# Lecture Notes: Designing a Minibinder against Dephospho-CoA Kinase

The target is bacterial dephospho-CoA kinase, and the binder is a 63-residue minibinder.

Target sequence: MIKVALTGNIASGKTTVQSILERYGYKVLDTDKTAHVLLDELEEIKEAFADFDIVENGKVSRSRLGQIVFDSPGLKKKLEDIIHPAVKRKILEFFEENKNEDLVFTGIPLLFESGMQNIFDKSLLIYTDDNLREKRLILRNHFSVEYAHKRMSAQMSQDEKKELCDYVIYNNGTIEELEISVKSFLALYS

Starting binder sequence: QNEEEEEIYREQLAFLNEYMDELESLMERAELRGDDERLAEVQELYDFAQEQYFEYEELLEAQ

Computed backbone of the complex, before any changes:
């Protein structure tokens, strides 16, 4: 089984590639979704934050937890120390559950920033030219030019990630062109 | 004191950036699937995080 890390910066189209792979029948774990679900489900969070009013209808309220951690760096670190290992455990479980698959994917935008690159066999970067990513943020998310630049600059640069990744798919054109590029990548393993 | 406060504000901005990136990914997935209810749910969380981001930016600029 080949374990592929799928990464990409804000507005690169990484989520679109994940959807394409799922439509083709590949197993894909989305770490953003995994982290989001874990906030509800982890008893460790309820225990660690028991002194705060964070539970609604028997589940962790992301809104209430967010309000508490946004005001306190110490509580933010406490949450991260629970969530980051839990996400890693879910990735390892995903590998074991799918060990009979030829190829599996994990969508992980902070692959290098989190230091998780070594648990994967290959890395695939979804690269979209900076001008196009900026345009997408302005048109789709209604960002000002200045705010789009702040959000883009908060991440490790795409050019640096390109140097570190095994493969690159460019997403500068149509959805059909992107699908052709995804199929070309998959042909390496067929 | 001011330097320590600025450090806290910068750390919170970095955290909010990561959290908003995560929520944007979830909203993009919901849009691709046509899941309007999921999109609205995540949008509410995102709007709150973005409000917090601008508040910390303002505090940092006020000096």
């Amino acid at each position: 089984m080949i374990k592929v890390a799928l990464t990409g910066n804000i507005a690169s189209g990484k989520t679109t590639v994940q959807s394409i792979l799922e439509r083709y029948g590949y197993k894909v774990l989305d770490t953003d979704k995994t982290a989001h679900v874990l906030l509800d489900e982890l008893e460790e969070i309820k225990e660690a934050f028991a002194d705060f009013d964070i539970v609604e209808n028997g589940k962790v309220s992301r809104s209430r937890l967010g309000q508490i951690v946004f005001d306190s760096p110490g509580l933010k670190k406490k949450l991260e120390d629970i969530i980051h290992p839990a996400v890693k455990r879910k990735i390892l479980e995903f590998f074991e559950e799918n060990k009979n698959e030829d190829l599996v994917f994990t969508g992980i935008p902070l692959l290098f920033e989190s230091g998780m690159q070594n648990i994967f066999d290959k890395s695939l970067l979804i690269y979209t030219d900076d001008n196009l990513r900026e345009k997408r943020l302005i048109l789709r998310n209604h960002f000002s030019v200045e705010y789009a630049h702040k959000r883009m600059s908060a991440q490790m640069s795409q050019d640096e990630k390109k140097e570190l990744c095994d493969y690159v798919i460019y997403n500068n054109g149509t959805i059909e062109e992107l699908e052709i590029s995804v199929k070309s990548f998959l042909a390496l393993y067929s | 004191q001011n330097e320590e406060e600025e450090e806290i504000y910068r750390e919170q901005l970095a955290f909010l950036n990561e959290y908003m990136d995560e929520l944007e990914s979830l909203m993009e997935r919901a849009e691709l699937r046509g899941d309007d209810e999921r999109l609205a749910e995540v949008q509410e969380l995102y709007d709150f995080a973005q409000e917090q981001y601008f508040e910390y930016e303002e505090l940092l600029e006020a000096q």

Every structure and outcome below was computed by a structure prediction model, not measured, and may not reflect how these proteins really bind.

## Trial 1: E22S

Trial 1 made a single replacement, E22S, in helix 1 of the binder. Our model suggested that E22S greatly enhanced recognition of the target. In the starting design, the binder's E22 lay against the target's D32, so two negative charges sat close together. S22 stayed against D32 but formed an H-bond with it. The likely reason is that a small, neutral, polar side chain suits an acidic neighbour better than a second acid does. Elsewhere, the binder's R33 gained a salt bridge with the target's own E22. E22S was carried forward, and this design became the current lead.

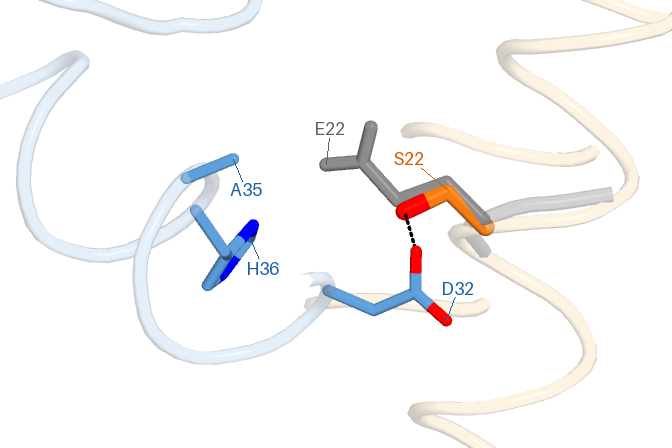
Close-up of E22S, with the old side chain in gray, the new one in orange and the target's D32, A35 and H36 in blue. Here and below, any dashes link polar atoms that lie close in one sampled model; the description keeps to bonds found in a majority of the models.

## Trial 2: E41L

The next replacement, E41L, fell in helix 2. The E41L variant looked like a far worse binder than the current lead, by prediction. E41 had formed a salt bridge with the target's R62. Leucine carries no charge and cannot replace that interaction, which may be part of the reason. The model did not settle on a reliable placement for the variant, so no new contacts can be read from it. The current lead was unchanged.

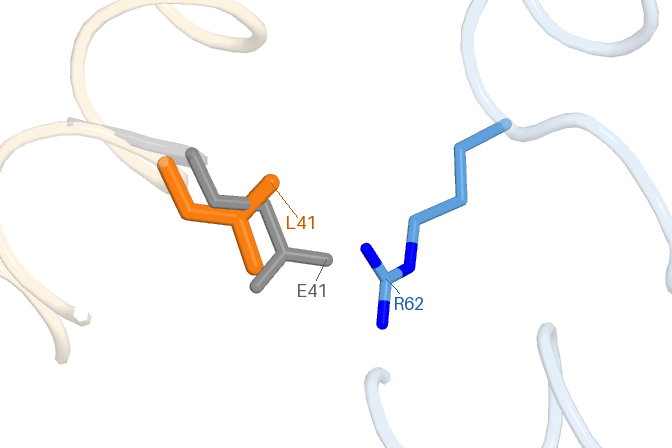
Close-up of E41L, with the target's R62.

## Trial 3: L16F, N17A and E24Y

Three helix 1 replacements were made together: L16F, N17A and E24Y. Once they were in place, the predicted interaction with the target was severely undermined. In the current lead, L16 packed on the target's F70, N17 formed an H-bond with R151, and E24 formed a salt bridge with that same R151. Alanine cannot form the side-chain H-bond and tyrosine cannot form the salt bridge, so weaker contact with R151 is a plausible cause. The trial cannot divide the blame among the three, and the variant's own pose was too uncertain to interpret. None of them was kept.

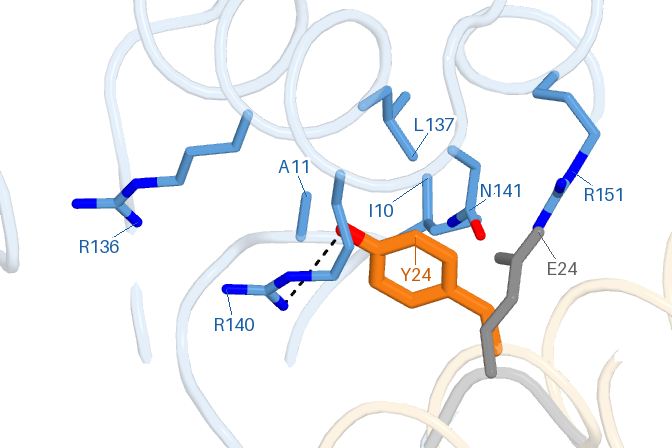
Close-up of E24Y, with the target's I10, A11, R136, L137, R140, N141 and R151.

## Trial 4: F54V

Trial 4 tested F54V in helix 2. The predicted interface of F54V with the target was likely far worse than that of the current lead. F54 had packed on the target's Y147, one aromatic ring against another. Valine is still hydrophobic, but it is smaller and has no ring, so it probably covers Y147 less well. That remains an inference, because the model gave no dependable position for the variant. The lead kept its phenylalanine.

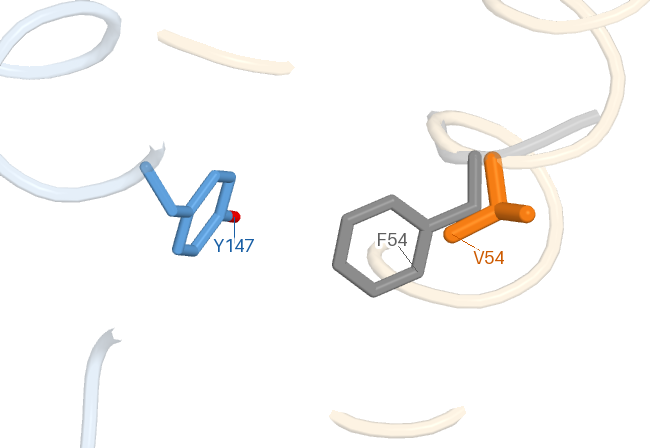
Close-up of F54V, with the variant laid onto the earlier design's pose and the target's Y147 shown.

## Trial 5: Q1S, E18V and Y56H

This trial combined Q1S in the loop at the start of the chain, E18V in helix 1 and Y56H in helix 2. Introducing the three together was predicted to lower binding to the target by a large margin. Q1 had no steady contact with the target. E18 packed on the target's L110 but also sat near E80, a residue of like charge. The side chain of Y56 formed an H-bond to the backbone of F70. Losing that H-bond could have contributed, but the replacements were not separated and the model was unsure where the variant sat. The current lead stood.

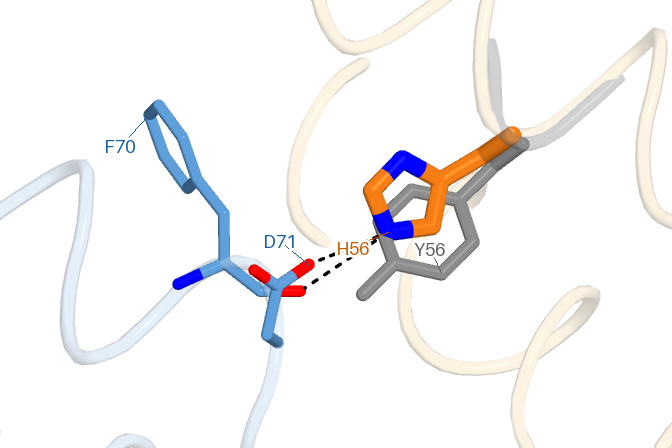
Close-up of Y56H, with the target's F70 and D71.

## Trial 6: Q12F

Q12F was a lone replacement in helix 1. Our model suggested that Q12F strongly hindered recognition of the target. The side chain of Q12 had formed H-bonds to the backbone of the target's V69 and F70 while also packing on P73. Phenylalanine can pack, but its side chain cannot form H-bonds of that kind, and it is bulkier; either property may have mattered. With no trustworthy pose for the variant, the contacts cannot say which. Q12 was retained.

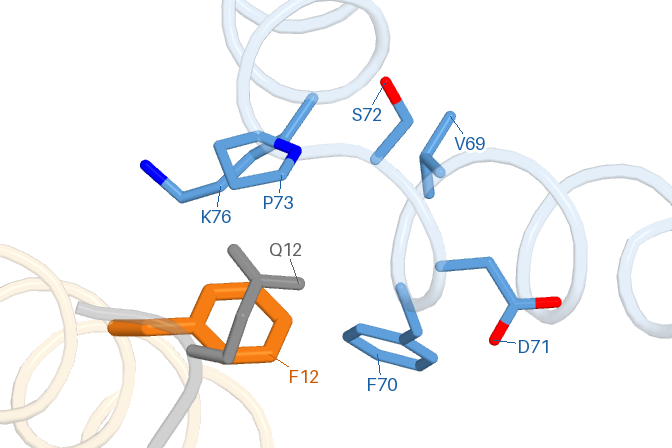
Close-up of Q12F, with the target's V69, F70, D71, S72, P73 and K76.

## Trial 7: E24Q and S25K

Two neighbours in helix 1 were changed at once, E24Q and S25K. The variant looked like a far worse binder than the current lead, again by prediction. E24 had its salt bridge with the target's R151, and S25 formed H-bonds with T15 and D32. Glutamine is close to glutamate in size but has no charge, so it cannot keep the salt bridge, a likely contributor. The effect of S25K cannot be separated from it, and the model could not place the pair with confidence. Both replacements were dropped.

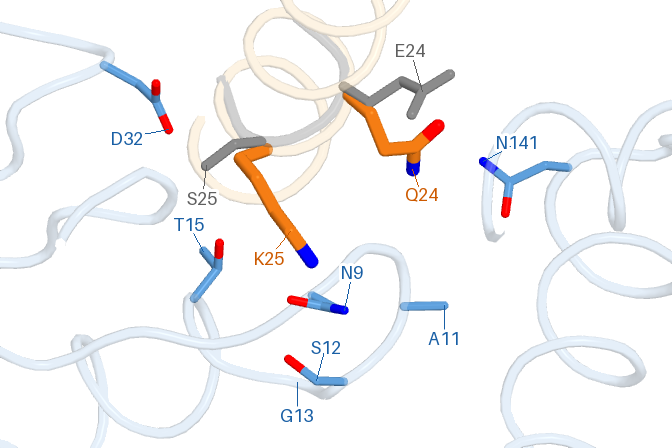
Close-up of E24Q and S25K, with the variant laid onto the earlier design's pose and the target's N9, A11, S12, G13, T15, D32 and N141 shown.

## Trial 8: D21V and Q52F

Trial 8 paired D21V in helix 1 with Q52F in helix 2. Once both were made, the predicted interaction with the target was strengthened. D21 had formed a salt bridge with the target's R151 and an H-bond with Q155. V21 gave these up and packed on P109, L110 and Q155 instead. At position 52, glutamine had packed on F70; phenylalanine packed on F70 and D71. The gain may reflect greater hydrophobic contact, although the trial does not show which replacement mattered more. There were losses too, including the H-bond between the binder's S25 and T15. Both replacements were carried forward in a new current lead.

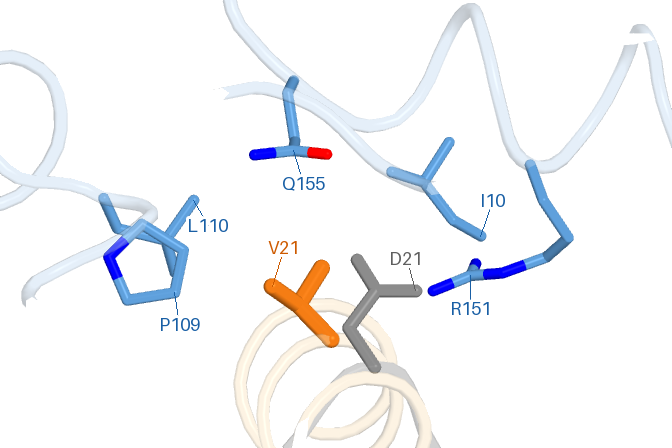
Close-up of D21V, with the target's I10, P109, L110, R151 and Q155.

## Trial 9: E24L and F48Y

E24L in helix 1 was tried with F48Y in helix 2. The predicted interface of this variant with the target was likely far worse than that of the current lead. E24 had packed on the target's I10 and held its salt bridge with R151, while F48 had packed on G66, Q67 and F70. Leucine might still pack, but it cannot pair with a positive charge, which fits the poor result. F48Y may have contributed as well, and the variant's pose was too doubtful to decide. The lead did not change.

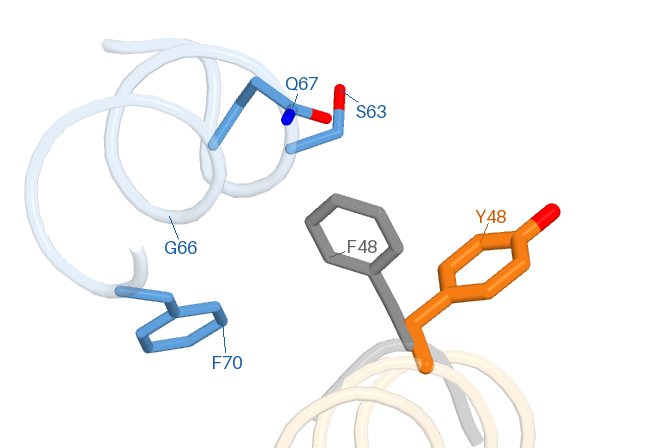
Close-up of F48Y, with the variant laid onto the earlier design's pose and the target's S63, G66, Q67 and F70 shown.

## Trial 10: S25E, F52Y and E57Q

The replacements here were S25E in helix 1, with F52Y and E57Q in helix 2. Introducing them together was predicted to lower binding to the target greatly. This time the model did show new contacts. S25 had formed an H-bond with the target's D32; E25 gained a salt bridge with K14 and an H-bond with T15, but placed its negative charge near D32. Y52 kept the packing on F70 and D71 and added an H-bond with D71. Q57 still packed on K150 but lost E57's salt bridge. The charge clash at D32 is one possible cause, yet the contacts do not fully explain so large a drop. The current lead remained in place.

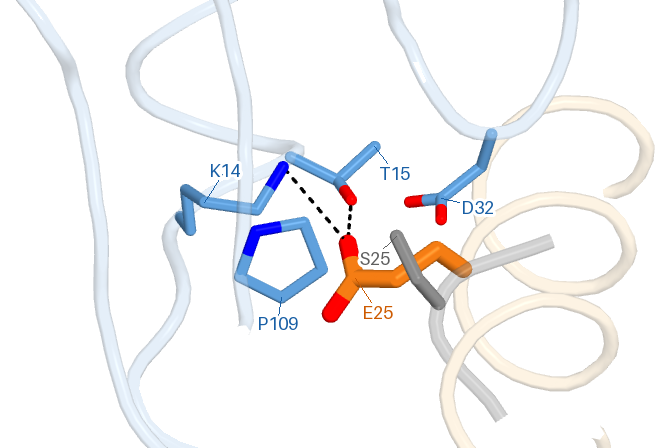
Close-up of S25E, with the target's K14, T15, D32 and P109.

## Trial 11: N17D, R29M and Y46L

N17D and R29M in helix 1 were joined by Y46L in helix 2. Our model suggested that the combination severely hindered recognition of the target. D17 gained a salt bridge with the target's R151, so that position alone offers no obvious reason for the decline. R29 had formed salt bridges with the target's E22 and D30; M29 only packed on T15 and D30. Y46 had packed on F143 and Y147 and formed an H-bond with Y147, whereas L46 made no lasting contact. The lost charge pairing and aromatic contact probably outweighed the gain at position 17, but their shares are unknown. All three were set aside.

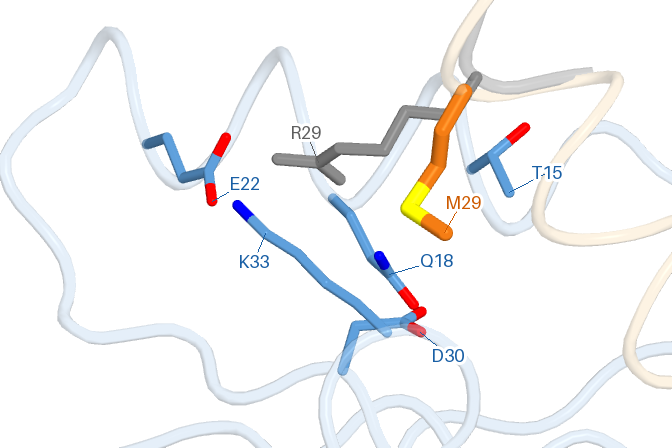
Close-up of R29M, with the target's T15, Q18, E22, D30 and K33.

## Trial 12: E11G, S25N and R38E

Trial 12 brought together E11G and S25N in helix 1 and R38E in helix 2. The variant looked like a better binder than the current lead, according to the prediction. Position 11 lay at the edge of the interface, only just reaching the target's K76 before and after. S25 had formed an H-bond with D32 and packed on it; N25 kept the packing alone. R38 had formed an H-bond with H36, while E38 formed a salt bridge with K33. That new pairing of opposite charges is the clearest candidate for the gain, though the trial does not isolate it. All three replacements were carried forward, giving a new current lead.

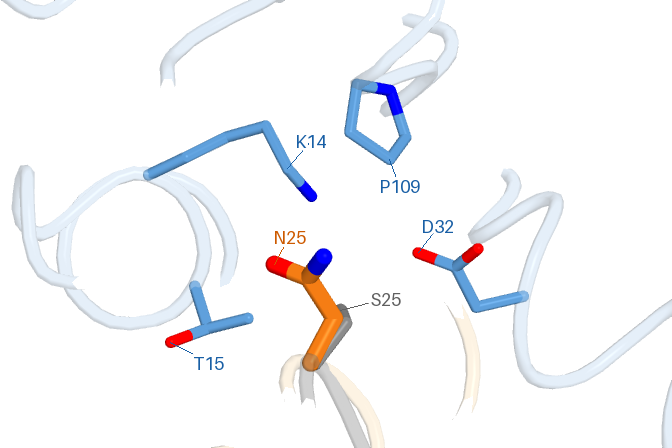
Close-up of S25N, with the target's K14, T15, D32 and P109.

## Trial 13: Q50R

Q50R was made alone in helix 2. Once Q50R was in place, the predicted interaction with the target was preserved, about as in the current lead. Q50 had packed on the target's Y147 and formed an H-bond with it. R50 kept the packing and lost the H-bond, which suggests that this H-bond contributed little. With no clear gain, Q50 stayed in the lead.

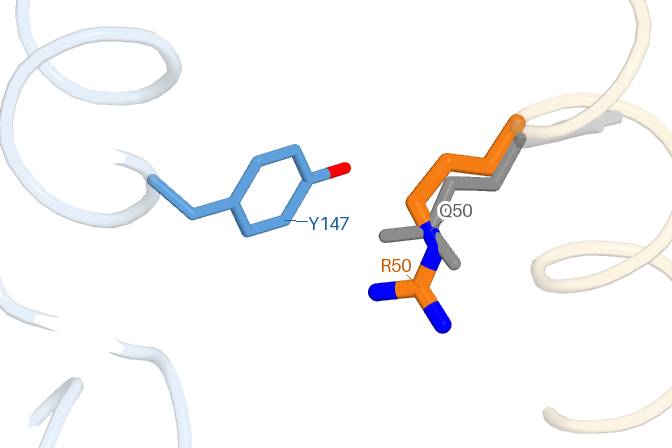
Close-up of Q50R, with the target's Y147.

## Trial 14: L45E and Q50R

Q50R was tried again, now with L45E, also in helix 2. The predicted interface of the pair with the target was likely about equal to that of the current lead. L45 had packed on the target's R62 and S63. E45 stayed against R62, formed a salt bridge with it and added an H-bond with H36, but lost S63. The new polar contacts may have offset the lost packing. R50 again packed on Y147 without the H-bond. Neither replacement was adopted.

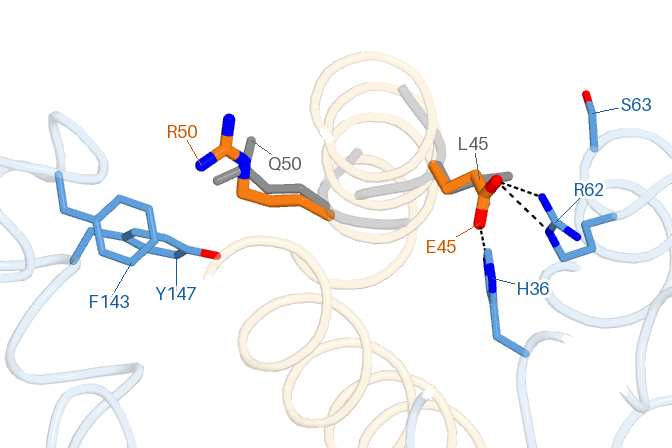
Close-up of L45E and Q50R, with the target's H36, R62, S63, F143 and Y147.

## Trial 15: L26Y

Helix 1 was next changed by L26Y. Introducing L26Y was predicted to lower binding to the target. L26 had packed on the target's D32, K33 and H36; Y26 kept K33 and H36 but lost D32. Nearby, N25 regained an H-bond with D32, while V21 lost its packing on L110 and Q155. The larger tyrosine may have fitted less well and disturbed its neighbours. L26 was kept.

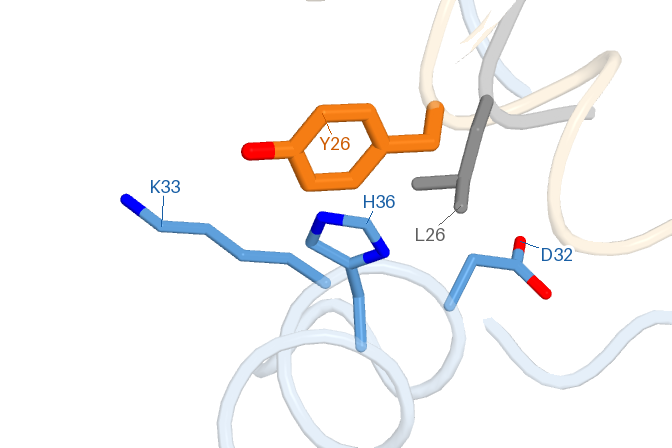
Close-up of L26Y, with the target's D32, K33 and H36.

## Trial 16: Q12M

Position 12 in helix 1 was revisited with Q12M. Our model suggested that Q12M did not noticeably affect recognition of the target. In the current lead, the side chain of Q12 formed H-bonds to the backbone of V69 and F70 and packed on P73 and K76. M12 lost those H-bonds and the contact with P73, but packed on F70 and K76. Its flexible, hydrophobic side chain may have made up for the lost polar contacts. The current lead was left as it was.

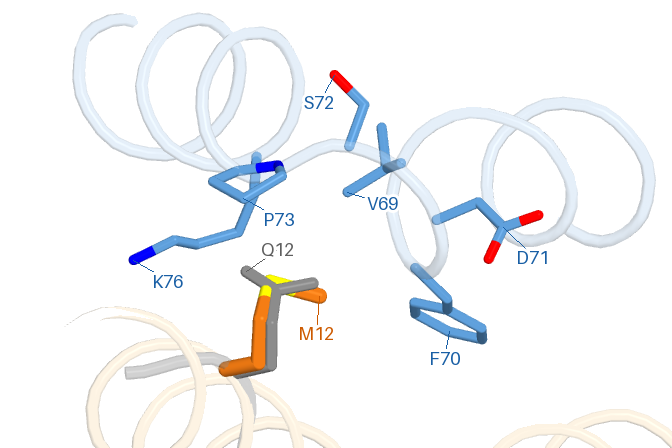
Close-up of Q12M, with the target's V69, F70, D71, S72, P73 and K76.

## Trial 17: Q12R, R29N and L32N

Three helix 1 replacements were combined: Q12R, R29N and L32N. The variant looked like a worse binder than the current lead, by prediction. R12 formed an H-bond to the backbone of the target's D71 and packed on that residue, in place of Q12's contacts with V69, F70, P73 and K76. R29 had held a salt bridge with D30, whereas N29 only packed on T15. L32 had packed on T15 and T16, and N32 formed H-bonds with them instead. The lost salt bridge at position 29 may have contributed, but the three effects cannot be separated. The lead was not replaced.

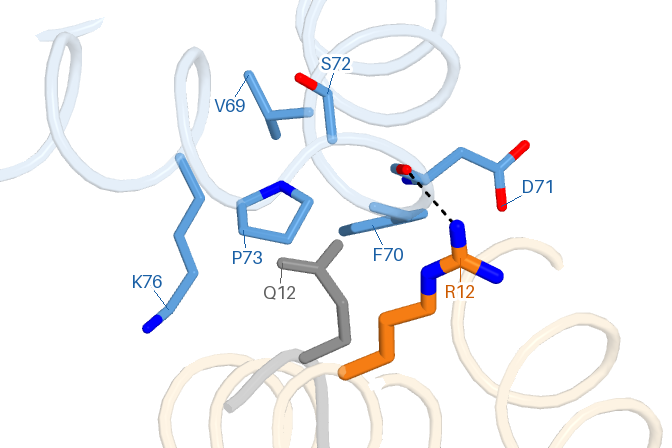
Close-up of Q12R, with the target's V69, F70, D71, S72, P73 and K76.

## Trial 18: Q12N and E18N

Q12N and E18N, both in helix 1, were made together. Once they were in place, the predicted interaction with the target was undermined. N12 formed an H-bond with the target's K76 but lost Q12's H-bonds to the backbone of V69 and F70, along with its packing on P73 and K76. Asparagine is shorter than glutamine, which may explain the lost reach. E18 had formed an H-bond with H84 and packed on L110, despite the like charge of E80 nearby; N18 kept only the packing. Neither replacement was carried forward.

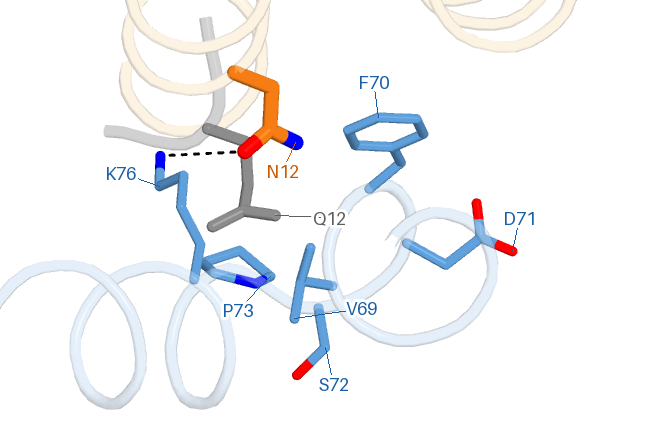
Close-up of Q12N, with the target's V69, F70, D71, S72, P73 and K76.

## The Final Design

The best design overall was the one reached in trial 12. It carried D21V, E22S, Q52F, E11G, S25N and R38E, and was predicted to bind far better than the starting design.

Final binder sequence: QNEEEEEIYRGQLAFLNEYMVSLENLMERAELRGDDEELAEVQELYDFAQEFYFEYEELLEAQ

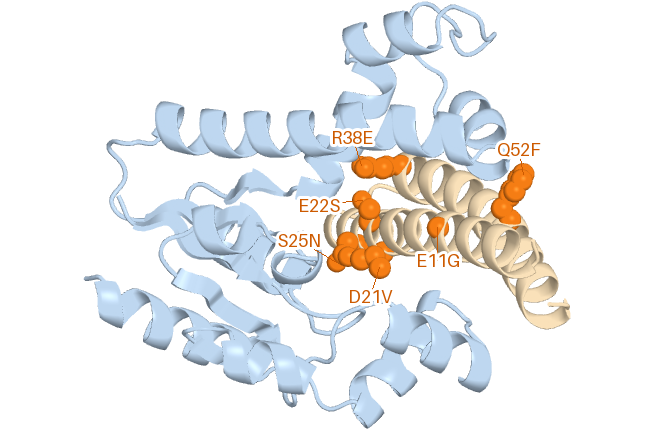
The whole final complex, with the target in pale blue, the binder in pale orange and the side chains that differ from the start shown as orange spheres.

## What This Target Wants from a Binder

The predictions favored a binder whose charges answer those of the target. Near the target's D32, a small neutral side chain at position 22 did much better than glutamate, the clearest single-replacement gain. Position 25 fits the same picture less firmly: asparagine appeared in an improved combination, while lysine and glutamate appeared in combinations that fared far worse.

Glutamate is the safest choice at positions 24 and 41. E24 paired with R151, and tyrosine, glutamine and leucine there all came with large predicted losses, though always beside other changes. E41 paired with R62, and its replacement by leucine was tested alone. Keeping R29, which paired with D30, is also sensible, but both of its replacements were made in company. E38, facing K33, was part of a successful combination.

Aromatic side chains suit the surface formed by F70 and Y147. F54 has the firmest support, since valine alone was far worse. F52 on F70 and D71 came in with an improvement, while F48, Y46 and Y56 are best kept, with less certainty. Valine at position 21, against P109 and L110, arrived in the same improvement as F52.

Position 12 wants a side chain that can lie along F70 and K76. Glutamine and methionine were predicted to be about equal, and phenylalanine far worse; arginine and asparagine appeared only in weaker combinations. Leucine is preferable to tyrosine at position 26. Positions 45 and 50 were more tolerant, accepting glutamate and arginine respectively with little predicted change.

The main things to avoid are acids facing D32, the loss of a charge partner for R151 or R62, and a smaller side chain where F54 meets Y147. A new contact is not a gain in itself: several variants formed extra H-bonds or salt bridges and were still predicted to bind less well.